# Designing a minibinder against ribosomal protein uL6

The target is large ribosomal subunit protein uL6 from Candidatus Altarchaeota.

Target sequence: MEKKRELEIEVPEGVEVEIVDNQVIVKNDSGQVTRKFSSFHVDMEKKDNRIILSSKASNKRVKSLVGTARGDLSNMIKGVTEGVSYKLKILYSHFPMNVKVQGQNVIIENFIGEKYPRKSRILDGVNVEINGQDITVSGIDKENVAQSAANLEQATKISKLDPRVFQDGIYIVEKDGKQIS

Starting binder: EEEEEEERRRAYRILRPVLVRARETLRRLLRYYRKGYEPEESINKLYVYYLMKFARRYGRRPSPMEFKVIYDIIEREYAKFMRYLARRGLLRGQ

Structure prediction before any mutation:
Amino acid sequence: MEKKRELEIEVPEGVEVEIVDNQVIVKNDSGQVTRKFSSFHVDMEKKDNRIILSSKASNKRVKSLVGTARGDLSNMIKGVTEGVSYKLKILYSHFPMNVKVQGQNVIIENFIGEKYPRKSRILDGVNVEINGQDITVSGIDKENVAQSAANLEQATKISKLDPRVFQDGIYIVEKDGKQIS
Amino acid sequence: EEEEEEERRRAYRILRPVLVRARETLRRLLRYYRKGYEPEESINKLYVYYLMKFARRYGRRPSPMEFKVIYDIIEREYAKFMRYLARRGLLRGQ
């Protein structure tokens, strides 16, 4: 009979972790991030300055979910303490792309000569800064930052066009300080 | 001005093999309309479809005049589509 899996994570000073029903709330003076977890498979218990995560079953699938949950919690703690930043690059050949923020959207004009602009949604709590051909997407919620960056990349994806002929687009080049290309 | 018109005529001749048939254009625009796409999105989607056909046929990007002609074609096709919807009582509110 295999043992259940148990992992722990230390909560830094200045960070509060609350576990309410099937939600984890991580907060400090910068803000808060909330995430649902699988209460069927993973138990989370606050103990002093640590969170103990354990599997409810011994099979490999449920045990791997404990690792995923710990990773998610670690990302939430890092987000509120250090912030999350994705960097993207604007590339075009012939038609200079005009990219600007309007409210909760990024407006992308003149992409591959398109007459009408494309729009990309910015999720709550996410900041988008555009400097020349460089875009910085930042915030405390890694999931929202990553999704907002992915939305930009997806907004200029032309999957049916040959990329050797059409290289234009907005591309993620750095995820949370780690260079992608 | 007469040079530009001649260049436009050359672009039309180059685009002829990649023209989308009227039934196909109608089918695509009806699909976009039923999905709730704004007119701008529908036009952009049809434009990308033309770019795909052009690149498949010629292996290159359209020239500046060829880009303009693609939009000329699409705007006429979209205007026909809107008249089609109006005649059939299918227009939604503005």

All structures and binding changes here are computational predictions, not measurements.

## Trial 1

The binder's third helix takes two substitutions, N to K at position 44 and L to E at position 51. Predicted binding is greatly reduced, and no reliable pose emerges. In the starting design, N44 rests against target E114 and hydrogen-bonds to the backbone of target Y116, while L51 packs against target I112, L161 and F166. A charge in that hydrophobic patch is plausibly costly, though either substitution could be responsible.

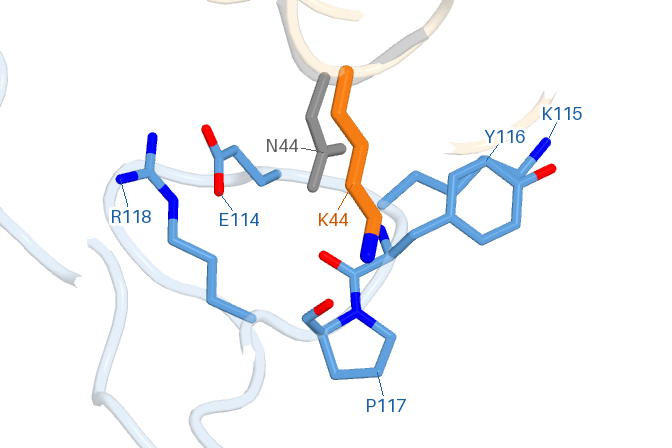
N to K at position 44, overlaid on the earlier pose near target E114 and Y116, with the old side chain gray, the new one orange and target residues blue. Throughout, dashed lines are the polar contacts of just the one model drawn; the text follows the consensus of the predictions, so the two can differ.

## Trial 2

V to E at position 48 and F to M at position 67 together improve predicted binding. V48 touches target L161, whereas E48 lies against target I158 and forms a salt bridge with target R118, despite the like charge of target E114 nearby. In the fourth helix, M67 keeps the phenylalanine's contact with target F95 and also reaches target I112. Both the charge pair and the flexible methionine may contribute. This variant becomes the working design.

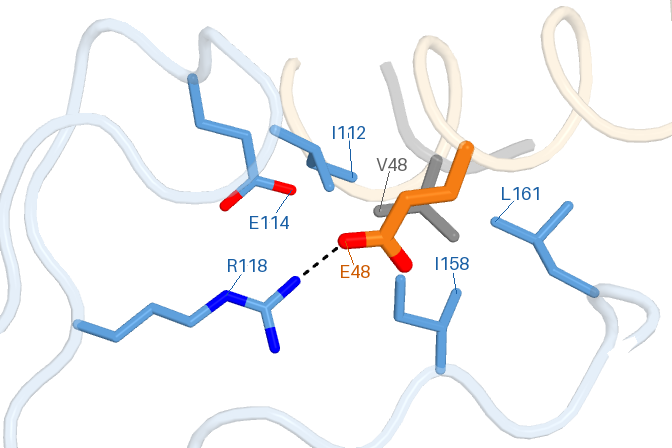
V to E at position 48, with target E114, R118, I158 and L161.

## Trial 3

The substitutions are E to K at position 48, M to F at position 67 and Y to H at position 71. They are predicted to impair binding severely, and the complex cannot be modelled with confidence. Lysine puts a positive charge where E48 pairs with target R118, and position 67 reverts to its starting residue. Histidine is shorter than Y71, which lies along target E114 and K115 and hydrogen-bonds to the latter's backbone. Charge repulsion is one possible cause.

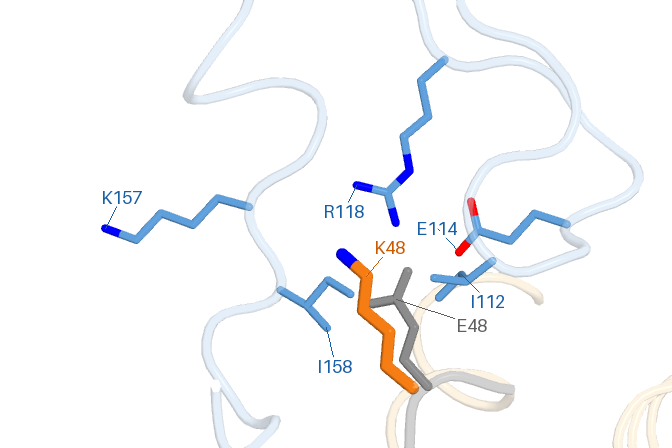
E to K at position 48, overlaid on the earlier pose near target E114 and R118.

## Trial 4

N to Y at position 44, L to M at position 51 and P to G at position 62 are expected to hurt badly. The variant has no dependable pose. In the working design, N44 contacts target E114, L51 meets target L161 and F166, and the loop residue P62 also touches target F166. Tyrosine may crowd its site, and glycine may loosen the loop.

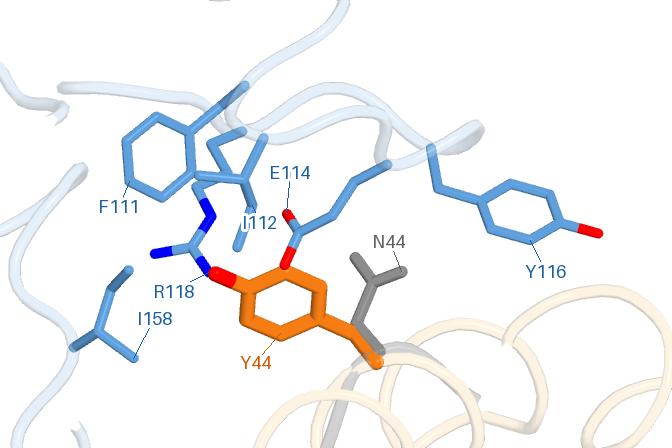
N to Y at position 44, overlaid on the earlier pose near target E114, Y116 and R118.

## Trial 5

With A to K at position 22, E to D at position 75 and A to E at position 79, predicted binding is improved. Positions 22 and 79 make no lasting target contact before or after. In the fourth helix, the shorter D75 keeps the salt bridge to target K115 and now packs against and hydrogen-bonds to target Y116. That suggests a better fit, although the other substitutions could act indirectly. All three enter the working design.

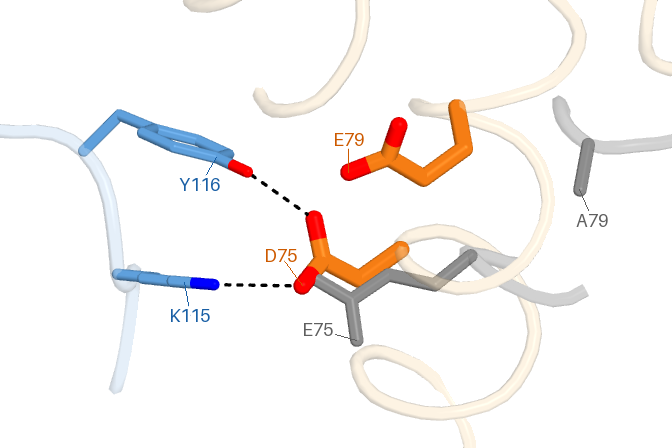
E to D at position 75 and A to E at position 79, with target K115 and Y116.

## Trial 6

This trial combines E to Y at position 40, M to F at position 52, P to K at position 62 and Y to H at position 78. Predicted binding is sharply reduced, with no trustworthy pose. All four original residues touch the target: E40 and Y78 at its Y116, M52 at its L161 and P62 at its F166. Reshaping so many contacts at once may spoil the fit, but no single cause stands out.

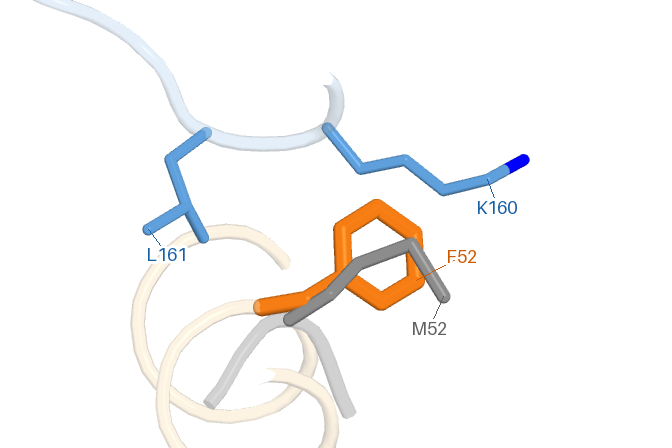
M to F at position 52, with target K160 and L161.

## Trial 7

The binder receives P to L at position 62, P to K at position 64, M to D at position 67 and D to S at position 75. The set is predicted to impair binding greatly and leaves the pose uncertain. The prolines, which contact target F166 and H94 respectively, may also shape the turn into the fourth helix. Aspartate suits the hydrophobic target F95 and I112 poorly compared with methionine, and serine cannot form a salt bridge with target K115.

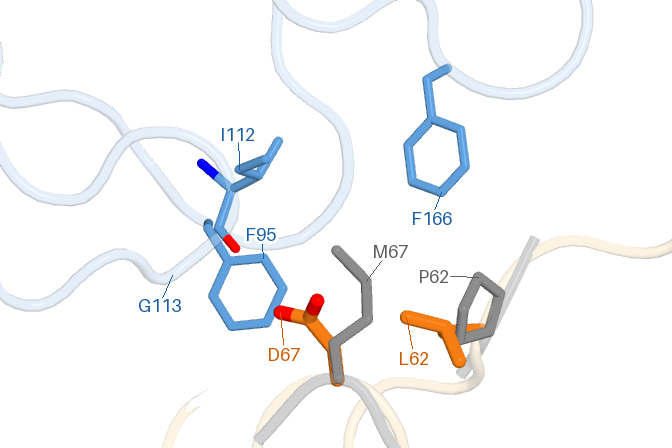
M to D at position 67 and P to L at position 62, overlaid on the earlier pose near target F95, I112 and F166.

## Trial 8

Four substitutions, I to A at position 43, N to S at position 44, R to K at position 61 and D to E at position 75, are expected to hurt considerably. Target Y116 loses its packing with I43, its backbone hydrogen bond from N44 and its contacts with D75. In the loop, K61 keeps the salt bridge to target D168 and gains a hydrogen bond to target S93, but misses target V165. The combined losses around target Y116 offer a likely explanation.

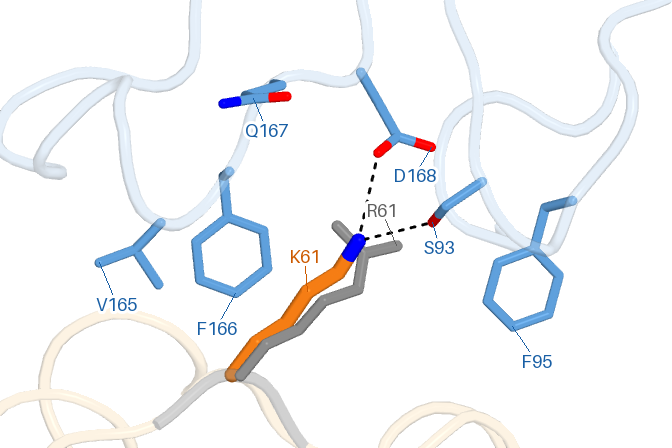
R to K at position 61, with target S93, V165, F166 and D168.

## Trial 9

After V to I at position 18, T to I at position 25 and E to G at position 48, predicted binding is much reduced. Positions 18 and 25 have no steady target contact in either form. G48 only grazes target L161, giving up the salt bridge to target R118 and the contact with target I158, and neighbouring Y47 loses its hold on target I112. Glycine also tends to destabilize helices, making position 48 the leading suspect.

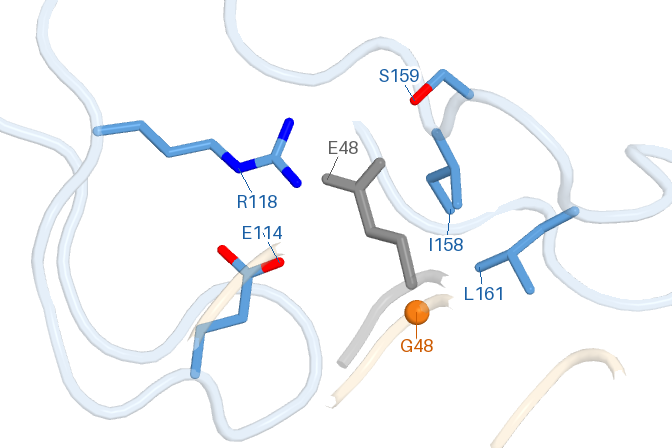
E to G at position 48, with target R118, I158 and L161.

## Trial 10

Here the substitutions are E to N at position 40, E to M at position 48, L to I at position 51 and M to E at position 67. Together they are predicted to impair binding heavily. N40 still touches target Y116, and I51 reaches target L161 as well as F166. M48 settles against target I112 and E114 but cannot pair with target R118, while E67 loses target I112 and puts a charge beside target F95. The added packing apparently does not compensate.

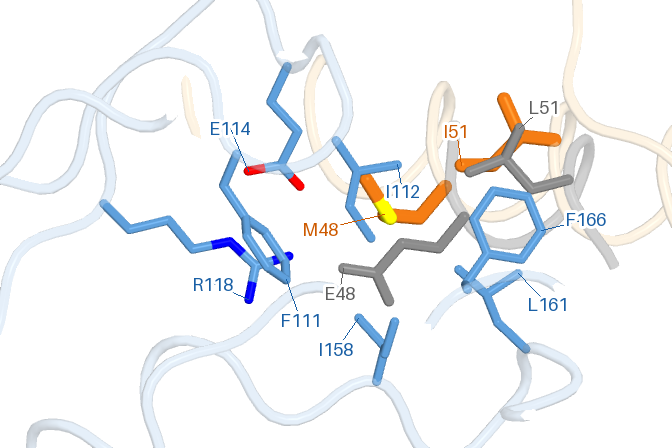
E to M at position 48 and L to I at position 51, with target I112, R118, L161 and F166.

## Trial 11

R to V at position 61 and Y to G at position 71 reduce predicted binding. V61 sits against target H94, F95 and F166 but forfeits the salt bridge to target D168. G71 only brushes target K115, whereas the tyrosine spans target E114 to Y116 and makes a backbone hydrogen bond. Either loss could matter, and the working design stays as it is.

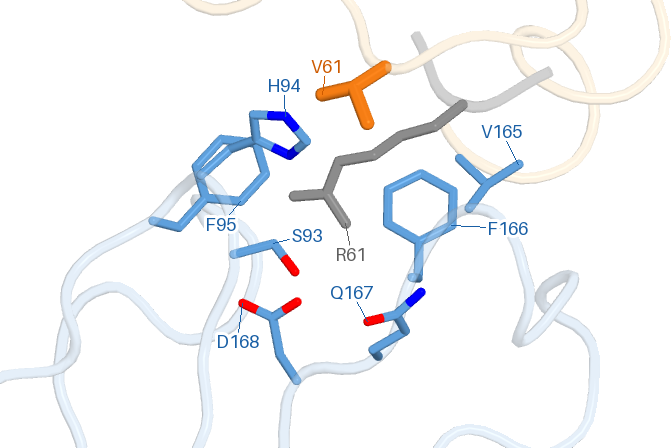
R to V at position 61, with target H94, F95, F166 and D168.

## Trial 12

The pair E to M at position 40 and Y to L at position 47 is expected to hurt substantially. M40 keeps the contact with target Y116, though I43 loses it. L47 still touches target E114 but lacks the tyrosine's packing and backbone hydrogen bond with target I112, and Y71 now bonds to that backbone instead. These shifts do not settle which substitution is responsible.

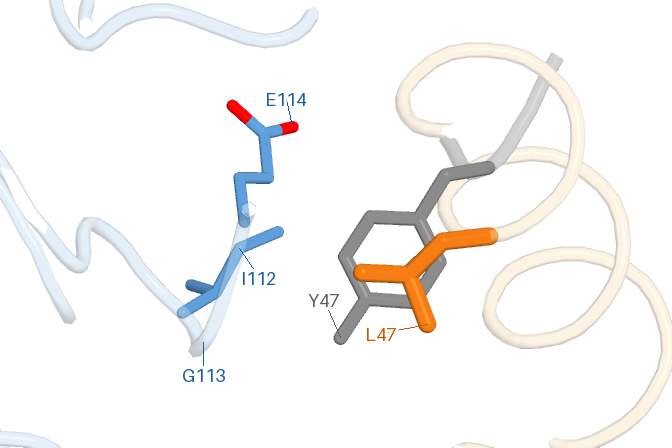
Y to L at position 47, with target I112, G113 and E114.

## Trial 13

With N to M at position 44, L to A at position 51 and P to L at position 64, predicted binding is greatly reduced. No convincing pose is found. Methionine cannot reproduce the hydrogen bonds from N44 to target E114 and the backbone of target Y116. Alanine offers target F166 much less surface than leucine, and the proline beside target H94 is gone. Polar and hydrophobic contacts probably both suffer.

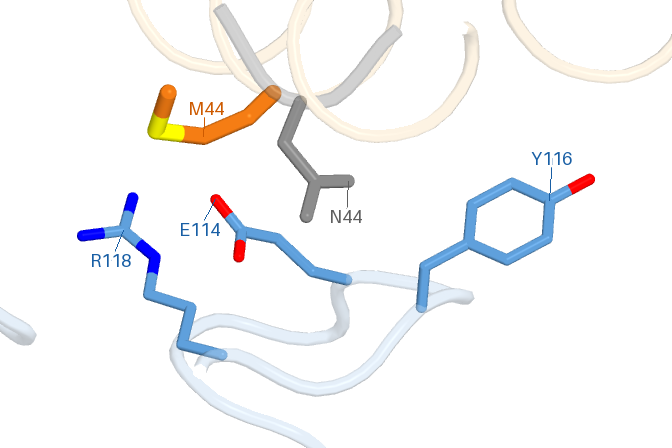
N to M at position 44, with target E114, Y116 and R118.

## Trial 14

E to S at position 3, K to L at position 45, Y to A at position 47 and A to V at position 55 are together predicted to improve binding. Position 3 makes no steady contact, L45 drops a faint one with target S159, and A47 gives up the tyrosine's contacts altogether. However, V55 in the third helix reaches target V165 and F166, which alanine does not. L51 also regains target I112, and R61 adds target S93 and H94.

Better hydrophobic packing may outweigh the losses. Since Y47 proves dispensable here, its removal alone is a doubtful explanation for trial 12. The working design takes all four substitutions.

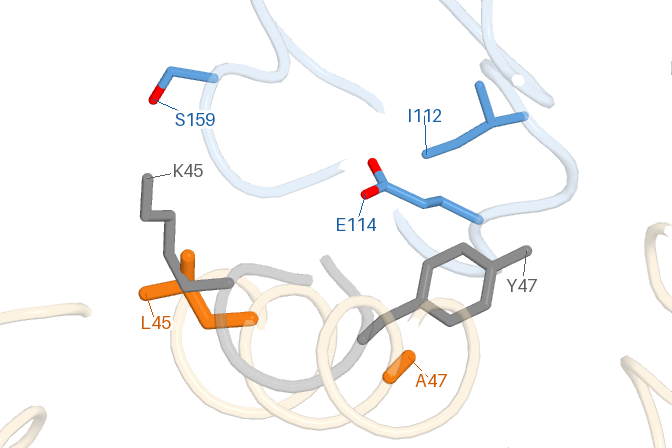
Y to A at position 47 and K to L at position 45, with target I112, E114 and S159.

## Trial 15

Combining I to V at position 43, E to L at position 48 and R to Q at position 61 is expected to hurt badly. V43 still meets target Y116. L48 merely skims its surroundings, target R118 included, and Q61 keeps only target F166 from the arginine's broad set of contacts. The salt bridges to target R118 and D168 both disappear, which plausibly explains the decline.

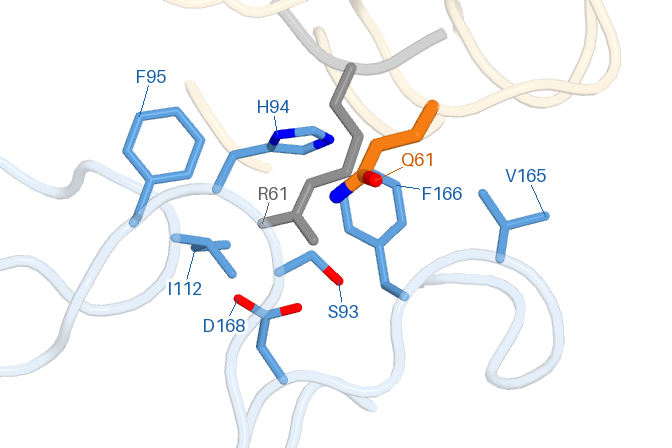
R to Q at position 61, with target S93, H94, F166 and D168.

## Trial 16

The substitutions are V to L at position 18, R to N at position 21, E to I at position 48 and R to W at position 61. Predicted binding is strongly reduced. Positions 18 and 21 make no stable target contact. I48 packs against target I112, E114 and I158, and W61 against target H94, F95 and F166. Both salt bridges are again missing, suggesting that hydrophobic bulk is a poor replacement for charge here.

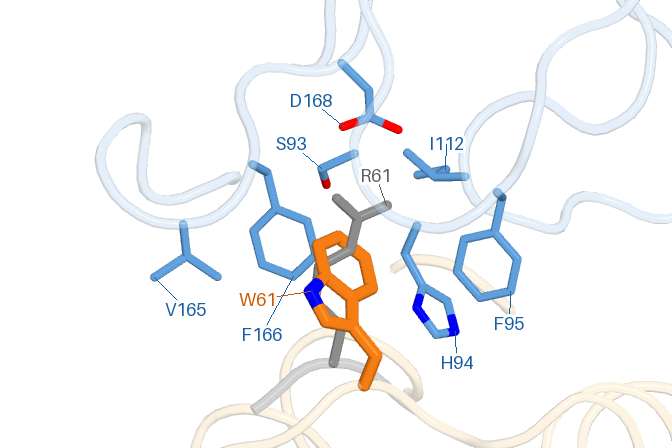
R to W at position 61, with target H94, F95, F166 and D168.

## What this target wants from a binder

The best design comes from trial 14 and also carries the substitutions of trials 2 and 5. Its predicted binding is greatly improved over the start, and its interface is modelled with confidence.

Final binder: EESEEEERRRAYRILRPVLVRKRETLRRLLRYYRKGYEPEESINLLAEYYLMKFVRRYGRRPSPMEMKVIYDIIDREYEKFMRYLARRGLLRGQ

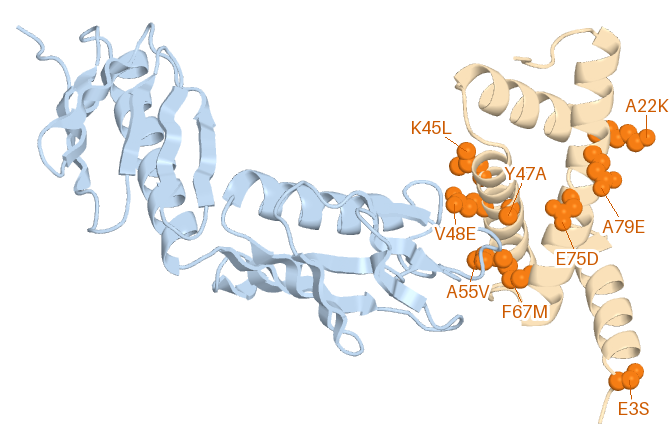
The final complex, with the target pale blue, the binder pale orange and side chains that differ from the start as orange spheres.

Every trial changes several residues, so preferences at single positions remain inferences. The predictions favor complementary charges at three sites: binder E48 for target R118, binder R61 for target D168, and binder D75 for target K115.

They also favor nonpolar side chains against the target's hydrophobic loop residues. Binder L51 and V55 cover target I112, L161, V165 and F166, while binder P64 and M67 meet target F95. Along target E114 to Y116, the preferred arrangement has binder N44 and Y71 hydrogen-bonding to the backbone, with binder E40 and I43 against the target's tyrosine ring. Position 47 can be small, at least alongside V55.

The predictions argue against removing or reversing the charge at position 48, neutralizing position 61, placing acids at positions 51 or 67, and replacing N44, Y71 or the prolines at 62 and 64. Above all, they discourage trading a salt bridge for extra hydrophobic contact.